Student: The target is the stage 0 sporulation protein A homolog from Eubacteriales: MRNIIIISKNDELKRQLTSILTCTGYPHIYSSYDCMKTLSLVYRLNPKLIIIDMELPSIIFNDLLKLFSQPMKKIMLFIAPHSDVDANILILIKKGYSHFVIHPITEQLLINQVKEIMDQDNS
The starting nanobody is: QVQLVESGGGLVQAGGSLRLSCAASGFTSRILIMAWYRQAPGKEREWVAAITVGDDETKYADSVKGRFTISRDNAKNTVYLQMNSLKPEDTAVYYCYVLSIGNYWGQGTQVTVSA

Structure prediction before any mutation:
Amino acid sequence: MRNIIIISKNDELKRQLTSILTCTGYPHIYSSYDCMKTLSLVYRLNPKLIIIDMELPSIIFNDLLKLFSQPMKKIMLFIAPHSDVDANILILIKKGYSHFVIHPITEQLLINQVKEIMDQDNS
Amino acid sequence: QVQLVESGGGLVQAGGSLRLSCAASGFTSRILIMAWYRQAPGKEREWVAAITVGDDETKYADSVKGRFTISRDNAKNTVYLQMNSLKPEDTAVYYCYVLSIGNYWGQGTQVTVSA
Repeated sequence: MRNIIIISKNDELKRQLTSILTCTGYPHIYSSYDCMKTLSLVYRLNPKLIIIDMELPSIIFNDLLKLFSQPMKKIMLFIAPHSDVDANILILIKKGYSHFVIHPITEQLLINQVKEIMDQDNS
Repeated sequence: QVQLVESGGGLVQAGGSLRLSCAASGFTSRILIMAWYRQAPGKEREWVAAITVGDDETKYADSVKGRFTISRDNAKNTVYLQMNSLKPEDTAVYYCYVLSIGNYWGQGTQVTVSA
């Protein structure tokens, strides 16, 4: 089962992501922005993809990133706003992350990254 | 169509220098970040250096600080990696990475540093 966790407080973004993912064959979607709930979901579901909204409050965002080990960096996809993003993305790249979708989100951009991440385990 | 073309790889003796180039073309959206990653045989791909487009802020992996310099030519939409004081452990395929509205990777250029 290919479980996806969406970490965001933005209901419109969550609805957009869920619609795109479900319509393209990824229907097992869960959401949270709370650190303890997120940790519980990760443990229970063993997700193949974690989508995180970079517009979360910085305290919550940084606390959530502390939860994830080095192997989990390969399954994290960041949704980034266009403005004021360059420095924050650069910090994440230095930390070893390499999967981003920049607003405005299109089905093509999202699904290209999702498939890249999901295909890492197909051997 | 988007293309990233790396060049400048090759064989060099330890202590030598190489300059990698990556020419970016076909982008219809603004380029935000250009970077270099590398992958040695049997290792995971690792980040090396990155530069922001616009204000040219740079960051480096600790293993290359002081030896490698990332730069860009805005007019040519090209990013460079000047690699000095090369060591055998720098041997890898070096990949160009561009972040625009999406994520884009070059095909890689081999760098081999002999003892």

Tutor: Every structure and change in binding here is predicted, not measured.

Student: The first round is L99F, numbering sequentially along each chain. The binder's Leu99, in CDR3, rests against the target's Ile89, Phe100 and Ile102. Is the prediction stronger binding, weaker binding or no change?

Tutor: Weaker binding, with no reliable pose. A rigid ring may not fit where the leucine sits.

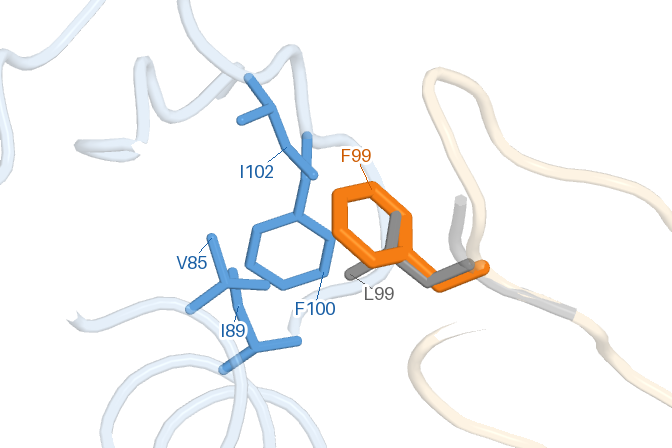
L99F near the target's Ile89, Phe100 and Ile102, with the old side chain gray, the new one orange and target residues blue. Only one of the repeated predictions is pictured each time, with dashes for its possible hydrogen bonds; some don't hold up in repeat predictions, and the text doesn't count them.

Student: The binder's Arg30, in CDR1, only grazes the target's His82. How does R30Y alter recognition?

Tutor: Predicted recognition worsens, and the placement becomes uncertain. So faint a contact doesn't explain that.

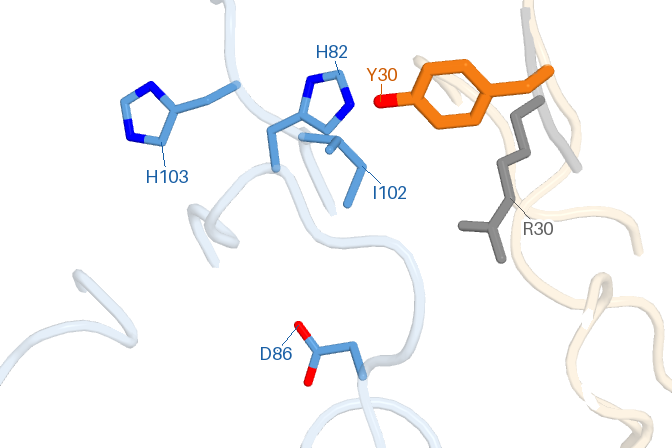
R30Y near the target's His82 and Asp86.

Student: In CDR3, Tyr97 lightly brushes the target's Ile93, Ser98 and Phe100. Does Y97Q weaken binding?

Tutor: Yes, it is predicted to, and no convincing pose emerges. The ring may matter more than its light contacts suggest.

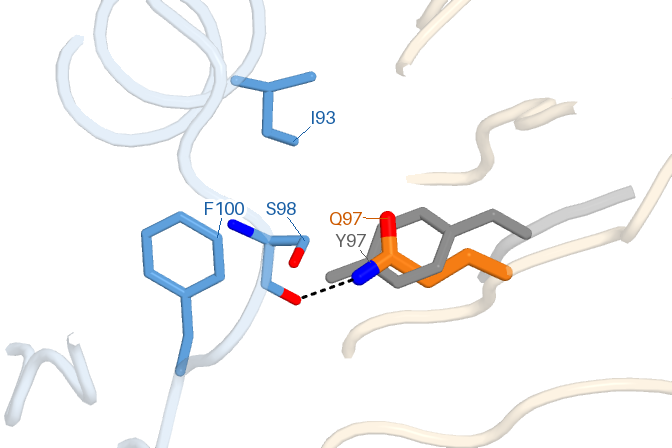
Y97Q near the target's Ile93, Ser98 and Phe100.

Student: Ile101, also in CDR3, lies against the target's Leu109. Is I101R likely to hurt the interaction?

Tutor: No, it is expected to help, and it joins the working design. Arg101 keeps the Leu109 contact, reaches the target's Pro104 and hydrogen-bonds to its backbone, and pairs backbone to backbone with the target's Ile102. Arginine probably suits this spot by combining a greasy stem with a hydrogen-bonding tip. Elsewhere, the binder's Leu32 meets the target's Asp86, and its Tyr60 backbone bonds to the target's Lys94.

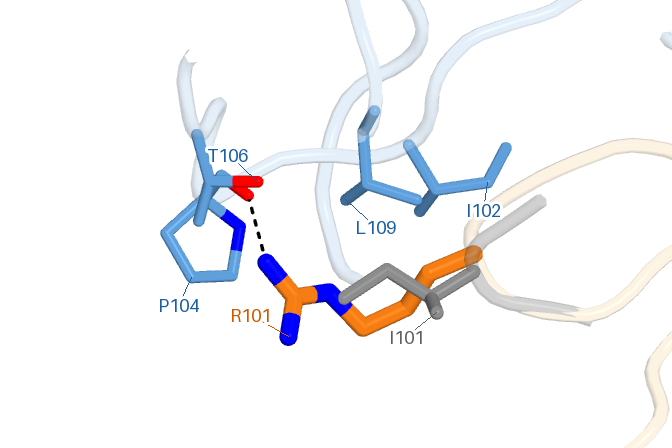
I101R near the target's Ile102, Pro104 and Leu109.

Student: Thr52, in CDR2, touches the target's Asp86 and Leu90. Is binding impaired by T52A?

Tutor: No, predicted binding is preserved, though the working design keeps threonine. Alanine hardly reaches either residue, so those contacts seem to add little.

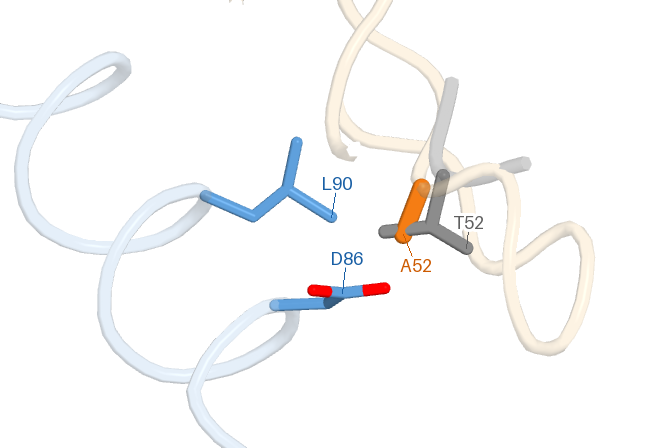
T52A near the target's Asp86 and Leu90.

Student: CDR3's Asn103 touches the target's Phe100 and Gln113, hydrogen-bonding to the former's backbone and to the latter. Does N103P come out stronger, weaker or unchanged?

Tutor: Much stronger in the prediction, so it is carried forward. Pro103 gives up those hydrogen bonds and simply leans on Gln113. However, the binder's Tyr97 now meets the target's Ser98 and bonds to its backbone. The binder's Trp105 also reaches Ser98, while its Glu44 loses some contact with the target's Lys74. Proline restricts the backbone and may hold the loop in a favorable shape.

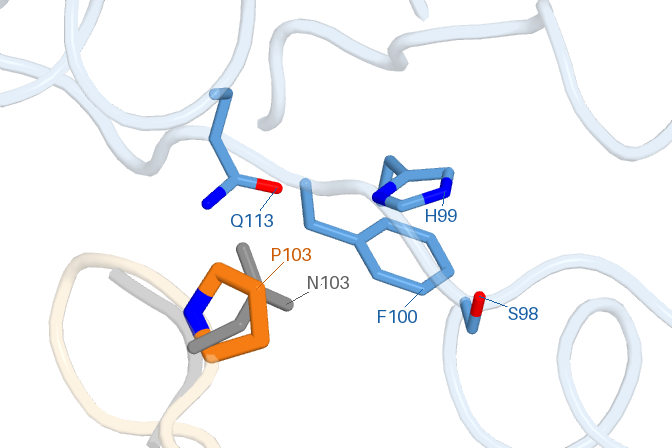
N103P near the target's Phe100 and Gln113.

Student: With the binder's Tyr97 now touching and hydrogen-bonding to the target's Ser98, what does Y97D do to recognition?

Tutor: Predicted recognition worsens sharply, leaving no trustworthy pose. Aspartate is probably too short to replace the ring, and its charge would be costly to bury.

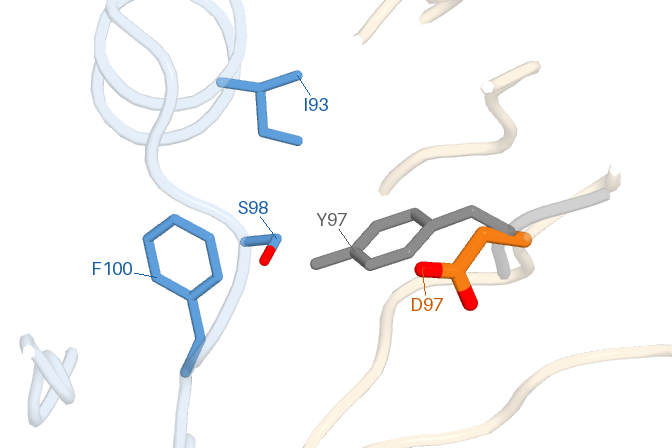
Y97D laid onto the earlier design's pose, near the target's Ile93, Ser98 and Phe100.

Student: T52A comes up again, now alongside Pro103. The binder's Thr52 still contacts the target's Asp86 and Leu90. Does the mutation weaken binding this time?

Tutor: No, modelled binding looks unaffected, and threonine stays. Alanine again only skims both residues, which suggests the site tolerates a smaller side chain.

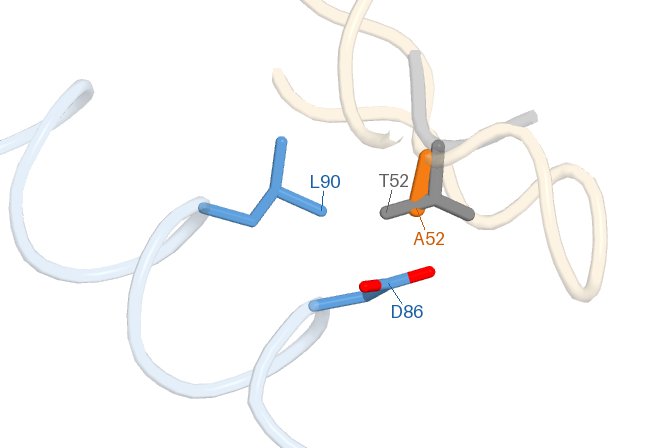
T52A near the target's Asp86 and Leu90.

Student: CDR3's Gly102 makes only glancing contact with the target's Phe100 and Leu109. Would G102V hurt?

Tutor: No, it is predicted to help, and the working design takes it. Val102 nestles against the target's Val101, Leu109 and Gln113, probably filling a largely hydrophobic space that glycine leaves empty. The binder's Tyr97 also settles against the target's Ile93, and Arg101 gains a hydrogen bond to the target's Ile102 backbone, although Trp105 leaves Ser98.

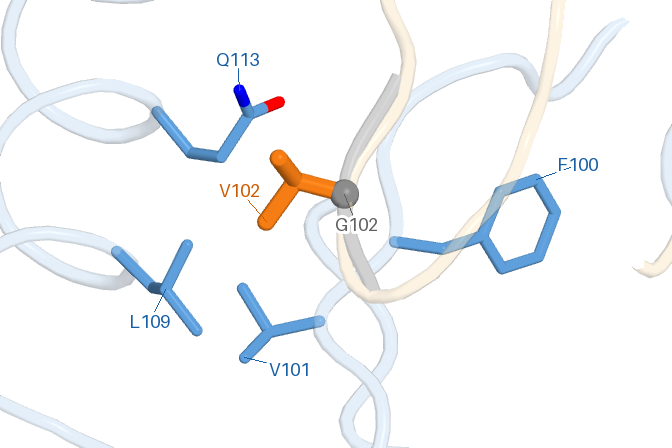
G102V near the target's Val101, Leu109 and Gln113.

Student: Back to the binder's Thr52, against the target's Asp86 and Leu90. Is binding impaired by T52Y?

Tutor: Yes, the prediction has it impaired. Tyr52 hydrogen-bonds to Asp86 and its backbone but loses Leu90. The binder's Arg30 also loses a salt bridge it has by now formed with Asp86, while Leu32 parts from Asp86 and Lys59 from the target's Lys94. The bulky ring seems to displace more than it contributes.

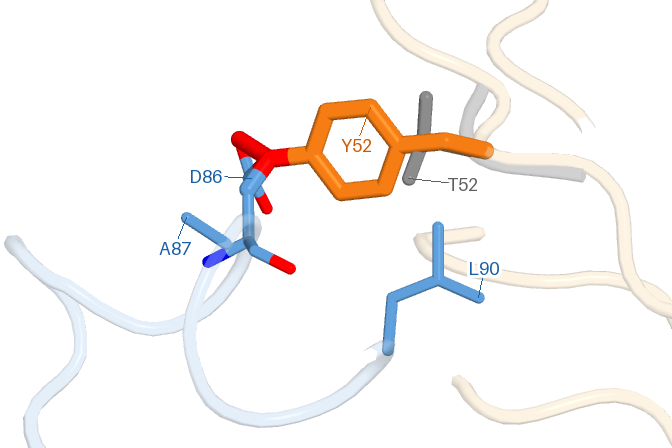
T52Y near the target's Asp86 and Leu90.

Student: Ile33, in CDR1, sits against the target's Ile89, Leu90 and Ile93. Where does I33Y fall: stronger, weaker or no change?

Tutor: Far weaker, by prediction. Tyr33 keeps those neighbors, adds the target's Val85 and bonds to the Asp86 backbone. Yet the binder's Arg30 and Leu32 lose Asp86, and Thr52 loses Leu90. The larger residue probably pushes the surrounding loops off this helix.

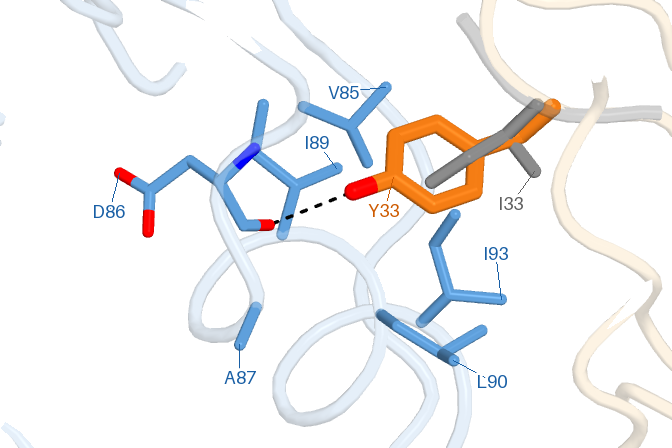
I33Y near the target's Asp86, Ile89, Leu90 and Ile93.

Student: The binder's Val102 touches the target's Val101, Leu109 and Gln113. How does V102L change recognition?

Tutor: Predicted recognition is about the same, so valine remains. Leu102 keeps Leu109 and Gln113 and trades the target's Val101 for Asn112. Either aliphatic side chain appears to fill the space adequately.

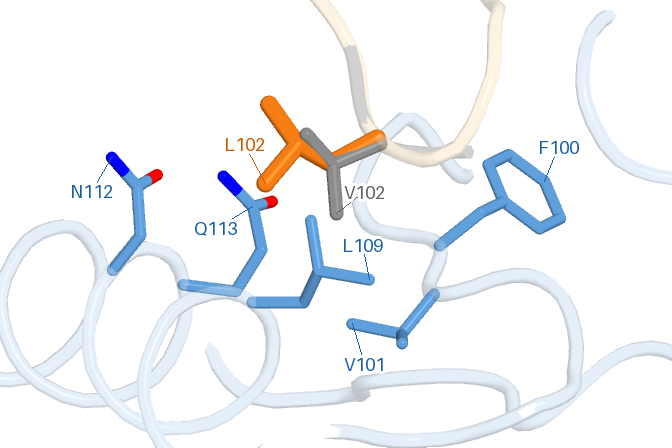
V102L near the target's Val101, Leu109, Asn112 and Gln113.

Student: The binder's Leu99 now contacts the target's Ile89 and Phe100. Does L99W weaken binding?

Tutor: Yes, severely in the prediction, and the binder cannot be placed with confidence. Together with the phenylalanine result, this suggests a site too tight for aromatic rings.

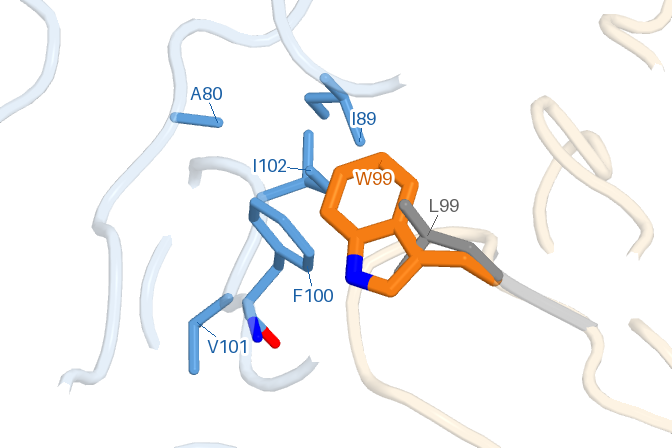
L99W laid onto the earlier design's pose, near the target's Ile89, Phe100 and Ile102.

Student: The binder's Tyr97 lies along the target's Ile93 and Ser98, bonding to the Ser98 backbone. Is Y97W likely to harm the interaction?

Tutor: Yes, it is expected to. Trp97 retains those interactions and adds the target's Phe100, and other contacts appear nearby. But the binder's Leu99 loses Phe100, and Lys59 loses the target's Lys94. The bigger ring may crowd Leu99, though the contacts don't settle the cause.

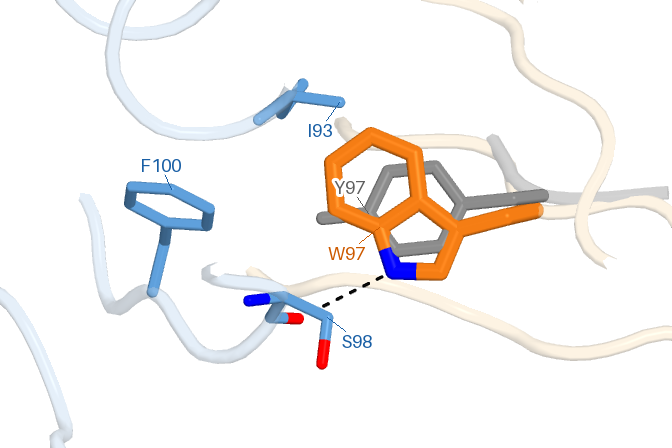
Y97W near the target's Ile93, Ser98 and Phe100.

Student: Is binding impaired by T52S, where the binder's threonine meets the target's Asp86 and Leu90?

Tutor: No, computed binding is preserved, and the working design is unchanged. Ser52 scarcely touches either residue, and the binder's Ile33 slips off the target's Ile89. As with alanine, a small side chain seems sufficient.

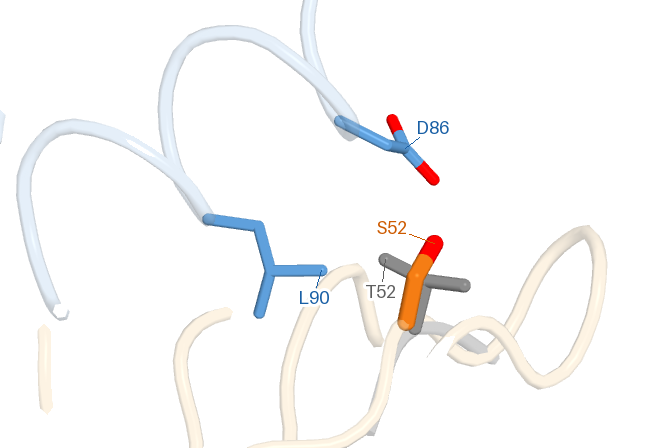
T52S near the target's Asp86 and Leu90.

Student: And Y97S, replacing the binder's tyrosine against the target's Ile93 and Ser98: stronger, weaker or no change?

Tutor: Predicted binding is much weaker. Ser97 makes no lasting contact with the target. A hydroxyl seems of little use without the ring to extend it and cover Ile93.

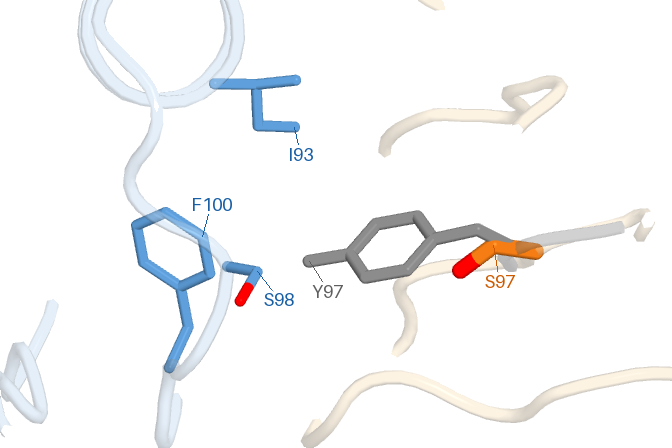
Y97S near the target's Ile93, Ser98 and Phe100.

Student: Which design is best overall?

Tutor: The one carrying I101R/G102V/N103P, all in CDR3. It has a confidently modelled interface and is predicted to bind far better than the starting nanobody.
Its sequence is: QVQLVESGGGLVQAGGSLRLSCAASGFTSRILIMAWYRQAPGKEREWVAAITVGDDETKYADSVKGRFTISRDNAKNTVYLQMNSLKPEDTAVYYCYVLSRVPYWGQGTQVTVSA

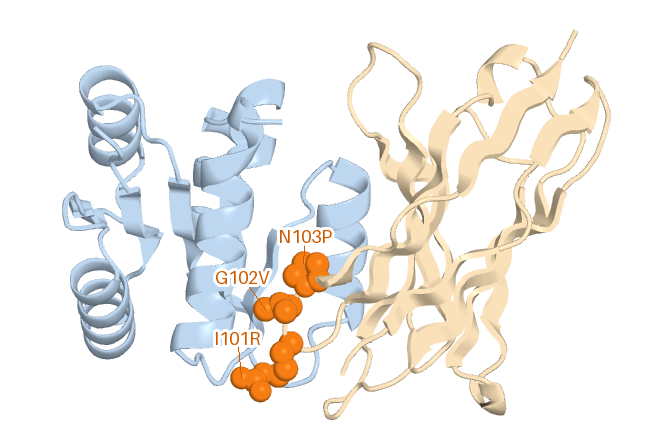
The whole final complex, with the target pale blue, the binder pale orange and the side chains that differ from the start as orange spheres.

Student: So what does this target want from a binder?

Tutor: The predictions favor closely fitted hydrophobic side chains over the target's Ile89, Leu90, Ile93 and Phe100. On the binder, that means isoleucine at 33, leucine at 99 and tyrosine at 97, which also hydrogen-bonds to the target's Ser98 backbone.

Toward the target's Pro104, Leu109 and Gln113, they favor arginine at binder position 101 to reach the target's backbone, valine or leucine at 102 to fill space, and proline at 103, probably to shape the loop. Position 52 needs only something small: threonine, serine or alanine. Arg30 is worth keeping, and ends up in a salt bridge with the target's Asp86.

They disfavor tyrosine at binder positions 30, 33 and 52, aromatic rings at 99, and either smaller polar residues or tryptophan at 97. A bulky side chain can make new contacts and still lower predicted binding when its neighbors lose theirs.